Student: The surface this antibody Fv covers takes in a helix and neighbouring strands and loops of a DUF3081 family protein from Gammaproteobacteria.

The target is: MENELNIHQALKVFHKIVKAGEKHGDGHTLLGVTALSDFDGYTIILQDNNVSLTIHFHNKYQIESTNKLAENDFFDKLKKIEQLK

The starting design is: VH: QVQLVESGGGVVRPGRSLRLSCAASGFTFSDYAMNWVRQAPGKGLEWVAYIASSGSSSYYRDSVKGRFTISRDDSKNTLYLQMNSLRTEDTAVYYCARLQPRPLALIGRKDNEDVWGLGTTVTVSS VL: DIVMTQSPLSLSVTPGEPASISCRSSQSLVSKEGKTRLDWYLQKPGHSPQLLIYLASKRASGVPDRFSGSGSGTEYTLKISRVEAEDVGVYYCMQGFGDLFTFGQGTKLEIK

Modelled complex:
Amino acid sequence: MENELNIHQALKVFHKIVKAGEKHGDGHTLLGVTALSDFDGYTIILQDNNVSLTIHFHNKYQIESTNKLAENDFFDKLKKIEQLK
Amino acid sequence: QVQLVESGGGVVRPGRSLRLSCAASGFTFSDYAMNWVRQAPGKGLEWVAYIASSGSSSYYRDSVKGRFTISRDDSKNTLYLQMNSLRTEDTAVYYCARLQPRPLALIGRKDNEDVWGLGTTVTVSS
Amino acid sequence: DIVMTQSPLSLSVTPGEPASISCRSSQSLVSKEGKTRLDWYLQKPGHSPQLLIYLASKRASGVPDRFSGSGSGTEYTLKISRVEAEDVGVYYCMQGFGDLFTFGQGTKLEIK
């Protein structure tokens, strides 16, 4: 997280949310994190109320947030979801 | 409609303790990180403490670290600040705040405004 | 800690004229992802603070377009293109880049 995103971890979390999360419109939500993808699957989005993580083709990504503390909270939620069975 | 209401302020002597409470309503409290911000008489704003929405981490300004504890009870929609070993320099209006507006690109309608309470006054004097 | 320094600390403006407030940080507020973690708040007399600008340049909901923010790195500016009577109060910059939040010392805006 500090120097670069663990994209493999993020993809695991994305799939867990899609599988176990509650459907809301075009996405699924689990433990306050919403997972979305475009139609072709080239772009995925993980977001909460404060942070949006967009992962593009070729493992490029963007994080949109207003502050560091919000980012830390978001990534703690991703870790929690990753640890779910 | 969205509201934060602080309570628990008062006048105490140095070395004593106070516990501040902040009742939240009109939003899903457990989804949001929460803050305490204070303002000494005639002075500027000073951030005091933060607690993550997950409850997994808390952060404090150096001058209160070890003396103040931020906590939350999501079942009661309430934020707390336990203030121990109070000093005269802790005298201030204490605000409960939901800071951190959200990027508007997020899915669905978002309650993405900052929310501040009206504050509760703590006076520490001998 | 990241120190935030505002100038001027006090500003007296004739209604309808522009105002400019500067904020300098002791280190860059630009993340590796290119996000500038600098917000502006207004505290009107007798009120709680309200968010005006986030991410250095984005207006919060309901904020008039006469307010604008700019800057990057360590230097930031809040501008009001035409000051109105309801703009009176104390303006604060705040950083969210570090592990702590830090406010500037405030700039009091008054009407001449």

How do they meet?

Tutor: All structures and outcomes here are computed, with nothing measured. H: and L: mark the binder's heavy and light chains, each numbered sequentially; residues without a prefix are the target's. CDR-H2 lies against the helix around Leu69, Asp73 and Lys77, CDR-H3 reaches Leu36, Gln47 and Asn49, and the light chain covers the stretch around Thr66 and Asn67. Each step is compared with the incumbent, the best design so far.

Student: The first swap is glycine in place of H:Asp31, which grazes Asn49. What happens?

Tutor: It ranks about the same, so the start remains the incumbent. The glycine backbone hydrogen-bonds to Asn49, with no evident benefit.

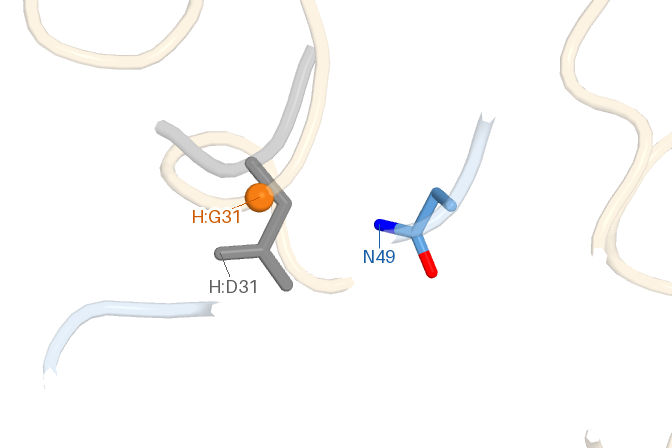
Glycine in place of H:Asp31 near Asn49, with the old side chain gray, the new residue orange and the target blue. In every panel, a dashed line is a polar contact in that particular model; the text follows the consensus of the predictions, so the two can differ.

Student: What about tyrosine in place of H:Asp31, with threonine in place of H:Ser53, which hydrogen-bonds to Asp73 and Lys77?

Tutor: Level again, so neither is kept. The tyrosine rests on Gly32, and the threonine holds Asp73 but not Lys77. H:Gln100 also loses its bond to Asn67, so gains and losses may cancel.

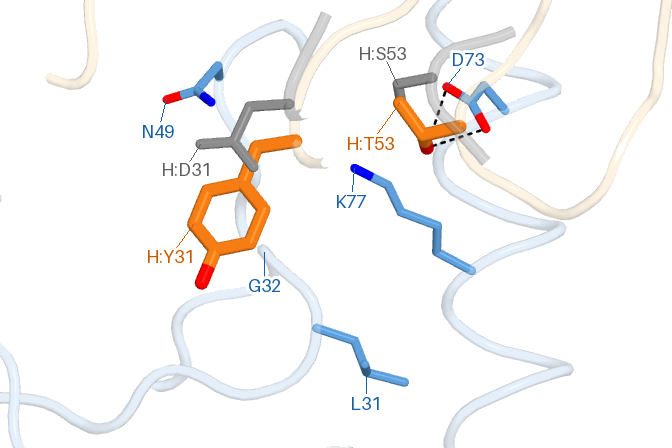
Threonine in place of H:Ser53 and tyrosine in place of H:Asp31, with Gly32, Asn49, Asp73 and Lys77.

Student: And glutamine in place of L:Lys35, which only brushes Ile63 and Glu64 from CDR-L1?

Tutor: That ranks higher and becomes the incumbent. Glutamine hydrogen-bonds to the backbone of Ile63 and Ser65 and lies against Glu64, while H:Pro103 gains contact with Asn50 and Ser65. An amide can both donate and accept hydrogen bonds, which probably suits this strand's exposed backbone.

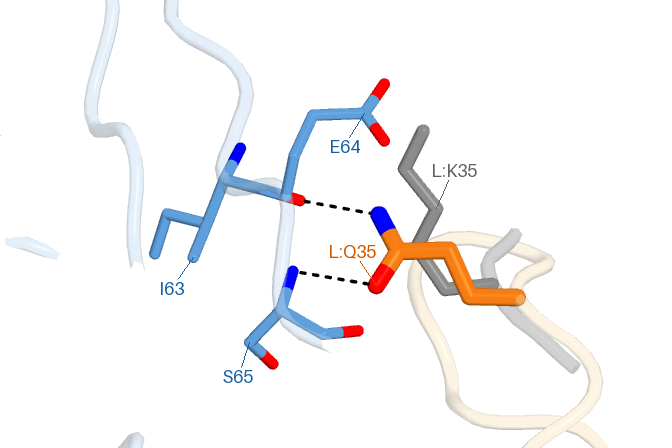
Glutamine in place of L:Lys35, beside Ile63, Glu64 and Ser65.

Student: Next is histidine in place of H:Tyr50, which touches Leu69 and bonds to its backbone, plus tyrosine in place of H:Pro103, which nestles against Asn50 and Glu64 through Thr66.

Tutor: The pair ranks lower. Histidine trades the Leu69 bond for one to Asp73, which H:Ser53 releases. The new tyrosine meets Asn50 and Ser52 but leaves Glu64 through Thr66. Either disturbance could outweigh the bonds gained in CDR-H1.

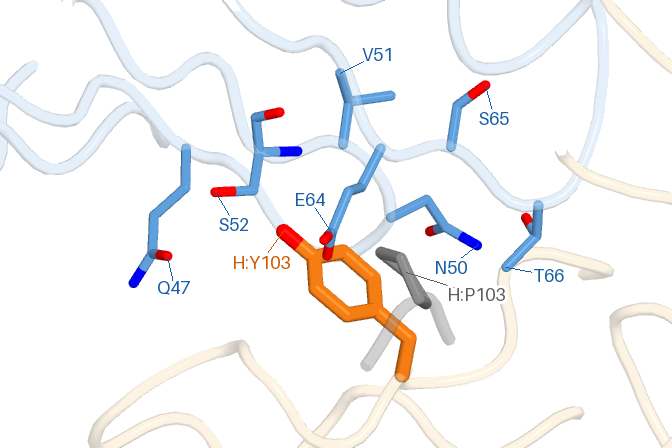
Tyrosine in place of H:Pro103, with Asn50, Ser52 and Glu64 through Thr66.

Student: Suppose we have isoleucine in place of H:Leu99, valine in place of H:Leu106, leucine in place of H:Ile107 and serine in place of L:Phe101. The first old residue skims Asn50, the next two cover Leu36, Gln47 and Asn49, and the phenylalanine sits on Asn67 and Leu69.

Tutor: The design ranks far lower. Valine still touches Gln47, but the other three have no lasting contact. Lost nonpolar packing is the likely cost, though no single swap can be blamed.

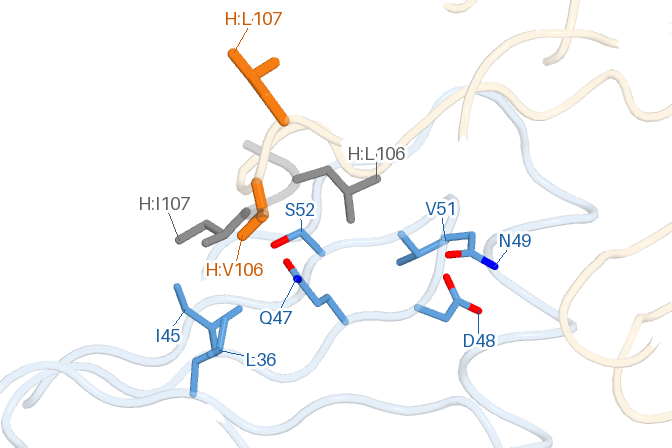
Valine in place of H:Leu106 and leucine in place of H:Ile107, near Leu36, Gln47 and Asn49.

Student: How does threonine fare in place of H:Gly55, which has no regular partner on the target?

Tutor: The rank hardly moves, and the incumbent stays. Threonine reaches Asp76 and H:Ser54 meets Lys77, perhaps offset by H:Pro103 slipping off Ser65.

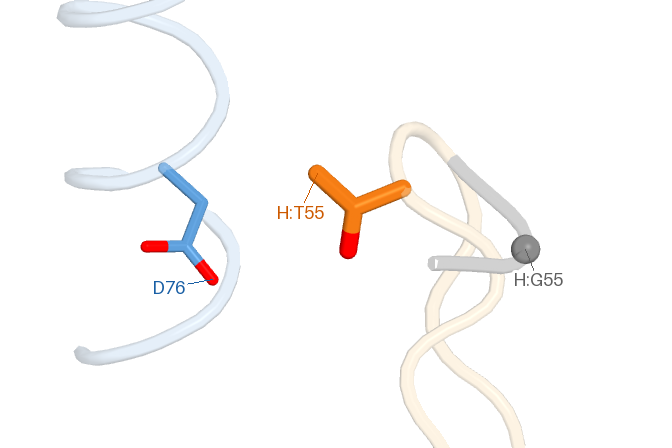
Threonine in place of H:Gly55 near Asp76, with the old binder laid onto the new pose.

Student: Now take leucine in place of H:Glu113, which makes no consistent contact, and lysine in place of L:Gln35, which bonds to the strand backbone.

Tutor: This ranks far lower. No reliable pose emerges, so there are no new contacts to interpret. Undoing the glutamine plausibly contributes, but the leucine may matter too.

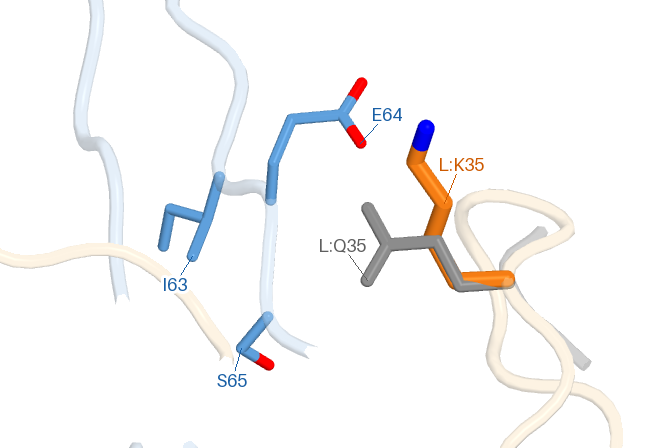
Lysine in place of L:Gln35 near Ile63, Glu64 and Ser65, with the variant laid onto the earlier design's pose.

Student: What of leucine in place of H:Pro101, whose backbone bonds to Thr66, with valine in place of L:Asp99, lightly touching Lys68 and Leu69?

Tutor: Together they rank far lower. Valine leans on Leu69, but the Thr66 bond goes, and H:Pro103 leaves Glu64 and Ser65. The bulky leucine may shift CDR-H3, though its effect cannot be separated from the valine's.

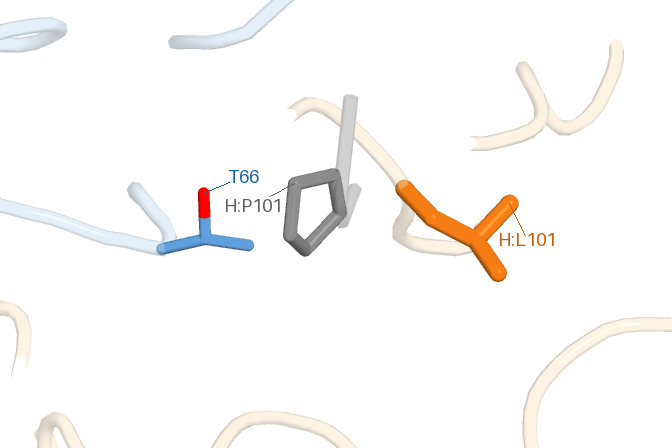
Leucine in place of H:Pro101, beside Thr66.

Student: Another step puts phenylalanine in place of H:Tyr32, leucine in place of H:Tyr50, glutamate in place of H:Ser53 and arginine in place of H:Leu106. The originals contact, respectively, Asn49; Leu69; Asp73 and Lys77; and Gln47 and Asn49.

Tutor: It ranks far lower, and its placement is too uncertain for contacts to explain why. Glutamate near Asp73 might be repelled, but that is only a guess among four swaps.

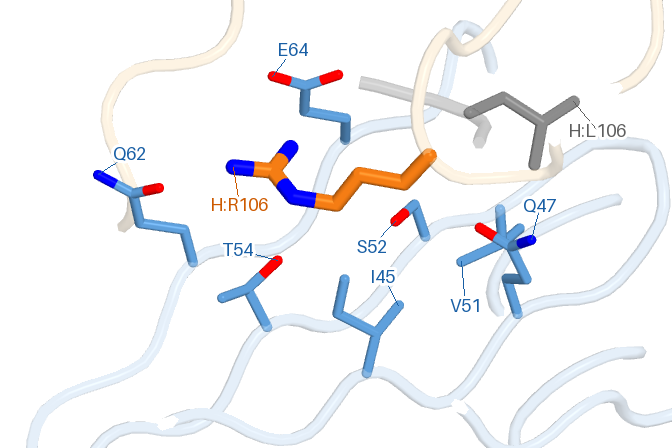
Arginine in place of H:Leu106, with Ile45, Gln47, Ser52 and Glu64 among the target residues.

Student: L:Arg37 bonds to Ser65, lies along Thr66 and Asn67, and forms a salt bridge with Glu71. What does phenylalanine do in its place?

Tutor: The swap ranks lower. The ring covers Ser65 through Asn67 but supplies neither polar interaction, and H:Pro103 and L:Leu55 lose touch with Ser65 and Thr66 respectively. In this setting, the ring's packing apparently fails to repay those losses.

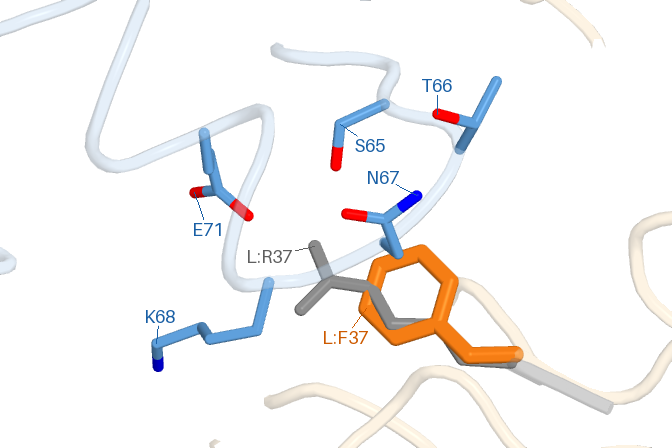
Phenylalanine in place of L:Arg37, with Ser65 through Lys68 and Glu71.

Student: Consider phenylalanine in place of H:Gly108, tryptophan in place of L:Glu33, and lysine in place of both L:Gln35 and L:Arg37. The glycine has no stable contact, the glutamate touches Ile63 close to Glu71, and the other two both bond to Ser65.

Tutor: The combination ranks lower. Phenylalanine reaches His24, Thr34 and Leu36, tryptophan covers Tyr61 through Ile63, and the lysines form salt bridges with Glu64 and Glu71. Yet the glutamine's backbone bonds vanish and H:Ile107 leaves Leu36, which may matter more than the added surface.

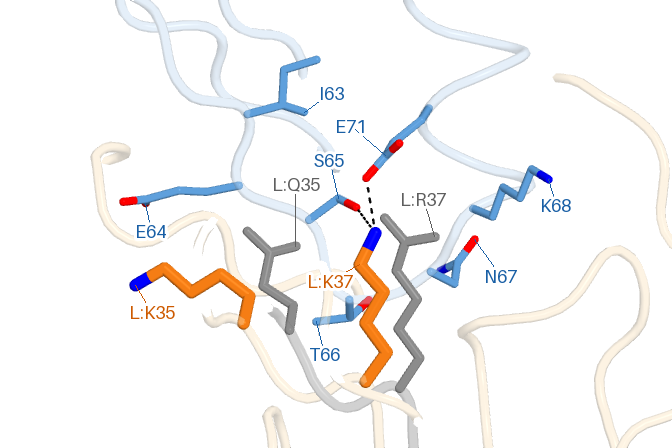
Lysine in place of both L:Arg37 and L:Gln35, with Ile63 through Lys68 and Glu71.

Student: And glutamate in place of H:Arg102, now only just in contact with Asn49 and Thr66?

Tutor: It ranks alongside the incumbent and is not kept. Glutamate grazes Asn49, and H:Leu104 gains a backbone bond to Glu64, while H:Arg109 releases Asn49 and H:Pro103 leaves Ser65. Charge seems to count for little at this position.

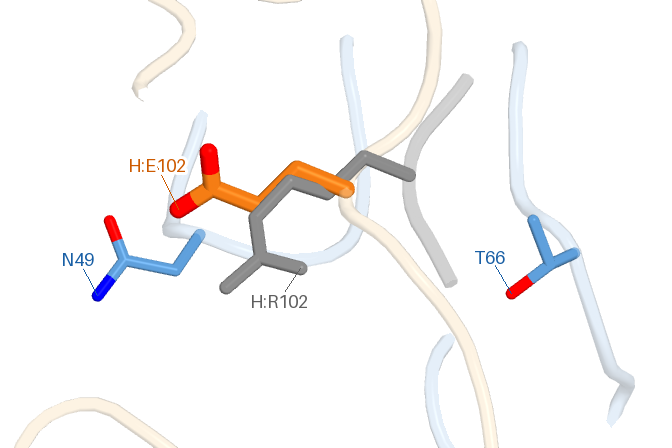
Glutamate in place of H:Arg102, near Asn49 and Thr66.

Student: What if the only swap is lysine in place of L:Arg37, the partner of Ser65 and Glu71?

Tutor: The rank is essentially unchanged, so arginine stays. Lysine bonds to Ser65 and its backbone without a salt bridge to Glu71, which suggests that the bridge is dispensable.

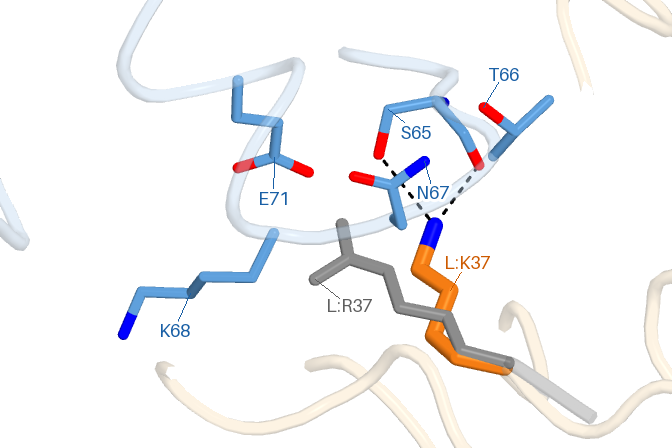
Lysine in place of L:Arg37, with Ser65 through Lys68 and Glu71.

Student: Then comes serine in place of H:Ala52, which abuts Asp73, with phenylalanine in place of H:Gln100, now hydrogen-bonded to Asn50.

Tutor: That step ranks lower. Serine keeps the Asp73 contact, while phenylalanine lies against Asn49 and Asn50 without the bond, and L:Gln35 loses its bond to Ile63. These asparagines may prefer a polar partner, though neither swap is tested alone.

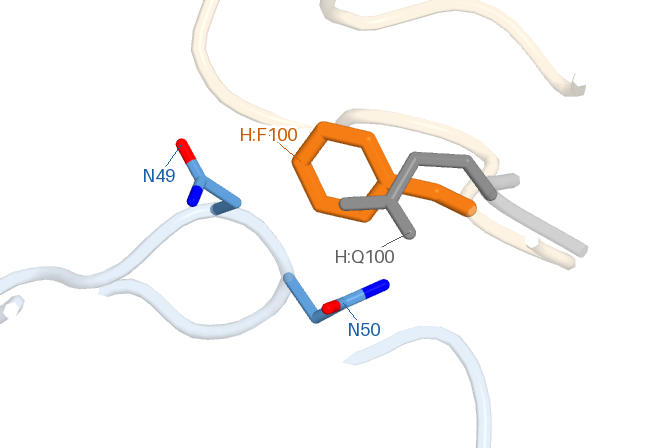
Phenylalanine in place of H:Gln100, beside Asn49 and Asn50.

Student: How about methionine in place of H:Ser57, which brushes Asp76, and valine in place of L:Gly96, bonded backbone to backbone with Lys68?

Tutor: They rank lower. Methionine spreads over Asn72, Asp73 and Asp76, valine keeps the bond and touches Asn67, and H:Ser56 bonds to Lys80. H:Pro103 leaves Ser65, but that also happens in neutral steps, so the contacts do not explain the drop.

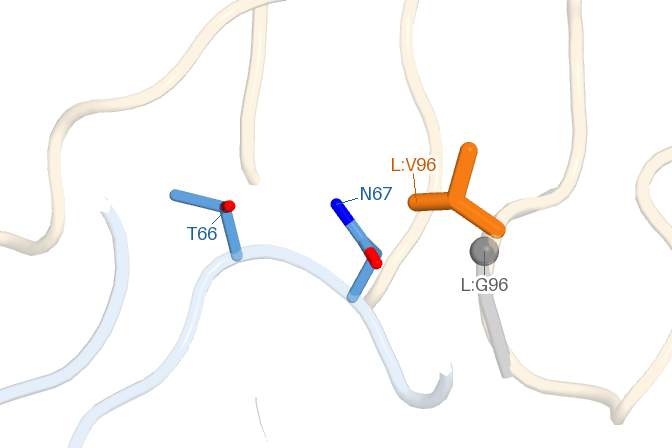
Valine in place of L:Gly96, near Thr66 and Asn67.

Student: And tyrosine in place of L:Phe97, at the fringe of Lys68?

Tutor: There is no real change in rank, and the incumbent stands. Tyrosine likewise only skims Lys68, its hydroxyl apparently finding no partner.

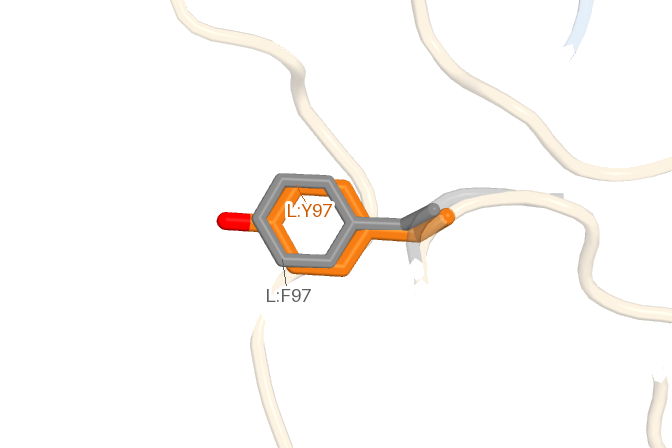
Tyrosine in place of L:Phe97, with no target residue close enough to draw.

Student: What follows from asparagine in place of L:Glu33, against Ile63 and near Glu71, with serine in place of L:Gly98, which grazes Lys68?

Tutor: This ranks higher, and both swaps enter the incumbent. Asparagine lightly touches Ile63 and Glu71, serine brushes Lys68 and Leu69, and L:Asp99 gains a bond to Asn72. Relieving repulsion from Glu71 is a plausible reason, although the serine may contribute.

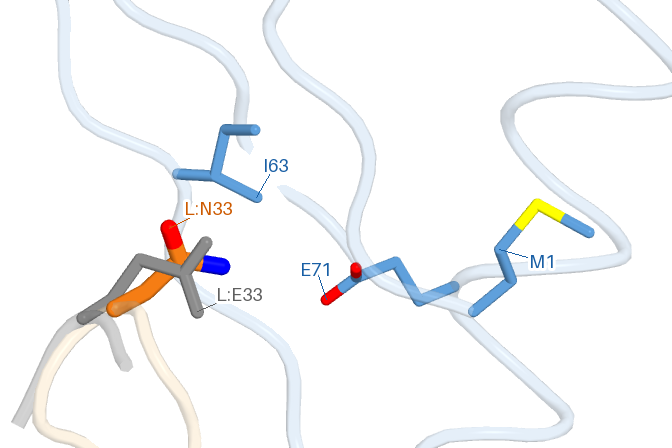
Asparagine in place of L:Glu33, with Met1, Ile63 and Glu71.

Student: Now take tyrosine in place of H:Ser54, alanine in place of H:Pro101, glutamine in place of H:Arg109 and phenylalanine in place of L:Arg37. In this incumbent, the serine skims Asp73, Lys77 and Lys80, the proline grazes Asn50, H:Arg109 has no lasting contact, and L:Arg37 holds Ser65, Asn67 and Glu71.

Tutor: The set ranks higher, and all four are kept. Tyrosine lies against Leu31, Gly32 and Lys77, with a backbone bond to Lys80. Alanine grazes Asn50 and Thr66, glutamine has no steady partner, and phenylalanine covers Ser65 through Asn67. H:Tyr50 moves its bond from Leu69 to Asp73, which H:Ser53 releases. Since the phenylalanine alone ranks lower in the earlier incumbent, its new surroundings probably offset or remove that cost. The tyrosine's broad contact is a candidate, but nothing isolates it.

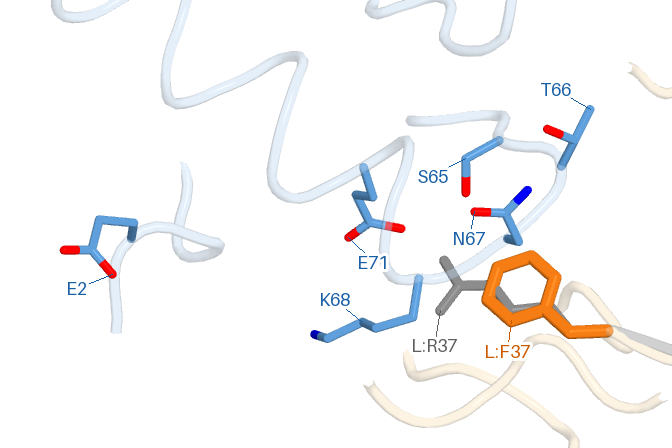
Phenylalanine in place of L:Arg37, with Glu2, Ser65 through Lys68 and Glu71.

Student: Which design is best overall?

Tutor: This incumbent, which ranks far higher than the start and has a confidently predicted interface. It carries H:Tyr54, H:Ala101, H:Gln109, L:Asn33, L:Gln35, L:Phe37 and L:Ser98.

Its sequence is: VH: QVQLVESGGGVVRPGRSLRLSCAASGFTFSDYAMNWVRQAPGKGLEWVAYIASYGSSSYYRDSVKGRFTISRDDSKNTLYLQMNSLRTEDTAVYYCARLQARPLALIGQKDNEDVWGLGTTVTVSS VL: DIVMTQSPLSLSVTPGEPASISCRSSQSLVSKNGQTFLDWYLQKPGHSPQLLIYLASKRASGVPDRFSGSGSGTEYTLKISRVEAEDVGVYYCMQGFSDLFTFGQGTKLEIK

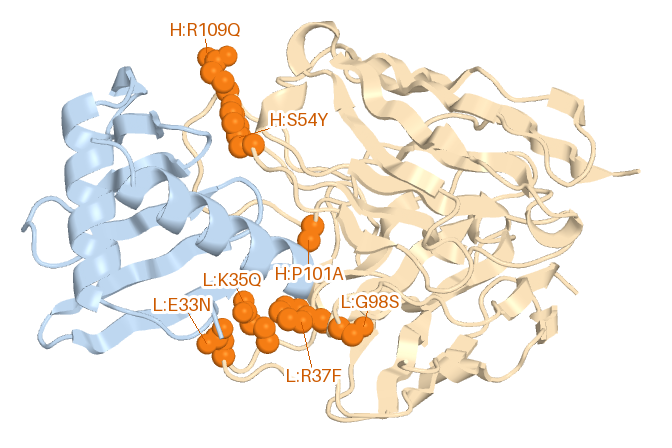
The whole final complex, with the target pale blue, the binder pale orange and side chains that differ from the start as orange spheres.

Student: So what does this target want from a binder?

Tutor: Most clearly, the predictions favor an amide at L:Gln35 to bond with the strand backbone around Ser65, the only gain traced to a single swap. They also favor combinations containing neutral L:Asn33 near Glu71 and aromatic H:Tyr54 against Leu31 and Lys77.

The rest of the modelled interface relies on aromatic H:Tyr50, H:Tyr59 and L:Phe101 around Leu69, aliphatic H:Leu106 and H:Ile107 over Gln47 and Leu36, polar H:Gln100 at Asn49 and Asn50, small H:Ser53 by Lys77, and the backbone of L:Gly96 at Lys68. Position L:37 accepts arginine or lysine, while phenylalanine succeeds only in company.

The predictions argue against stripping that nonpolar packing, giving up L:Gln35, or putting bulky residues at H:100, H:101 and H:103, though these warnings come from grouped swaps. Extra contact alone does not ensure better predicted binding.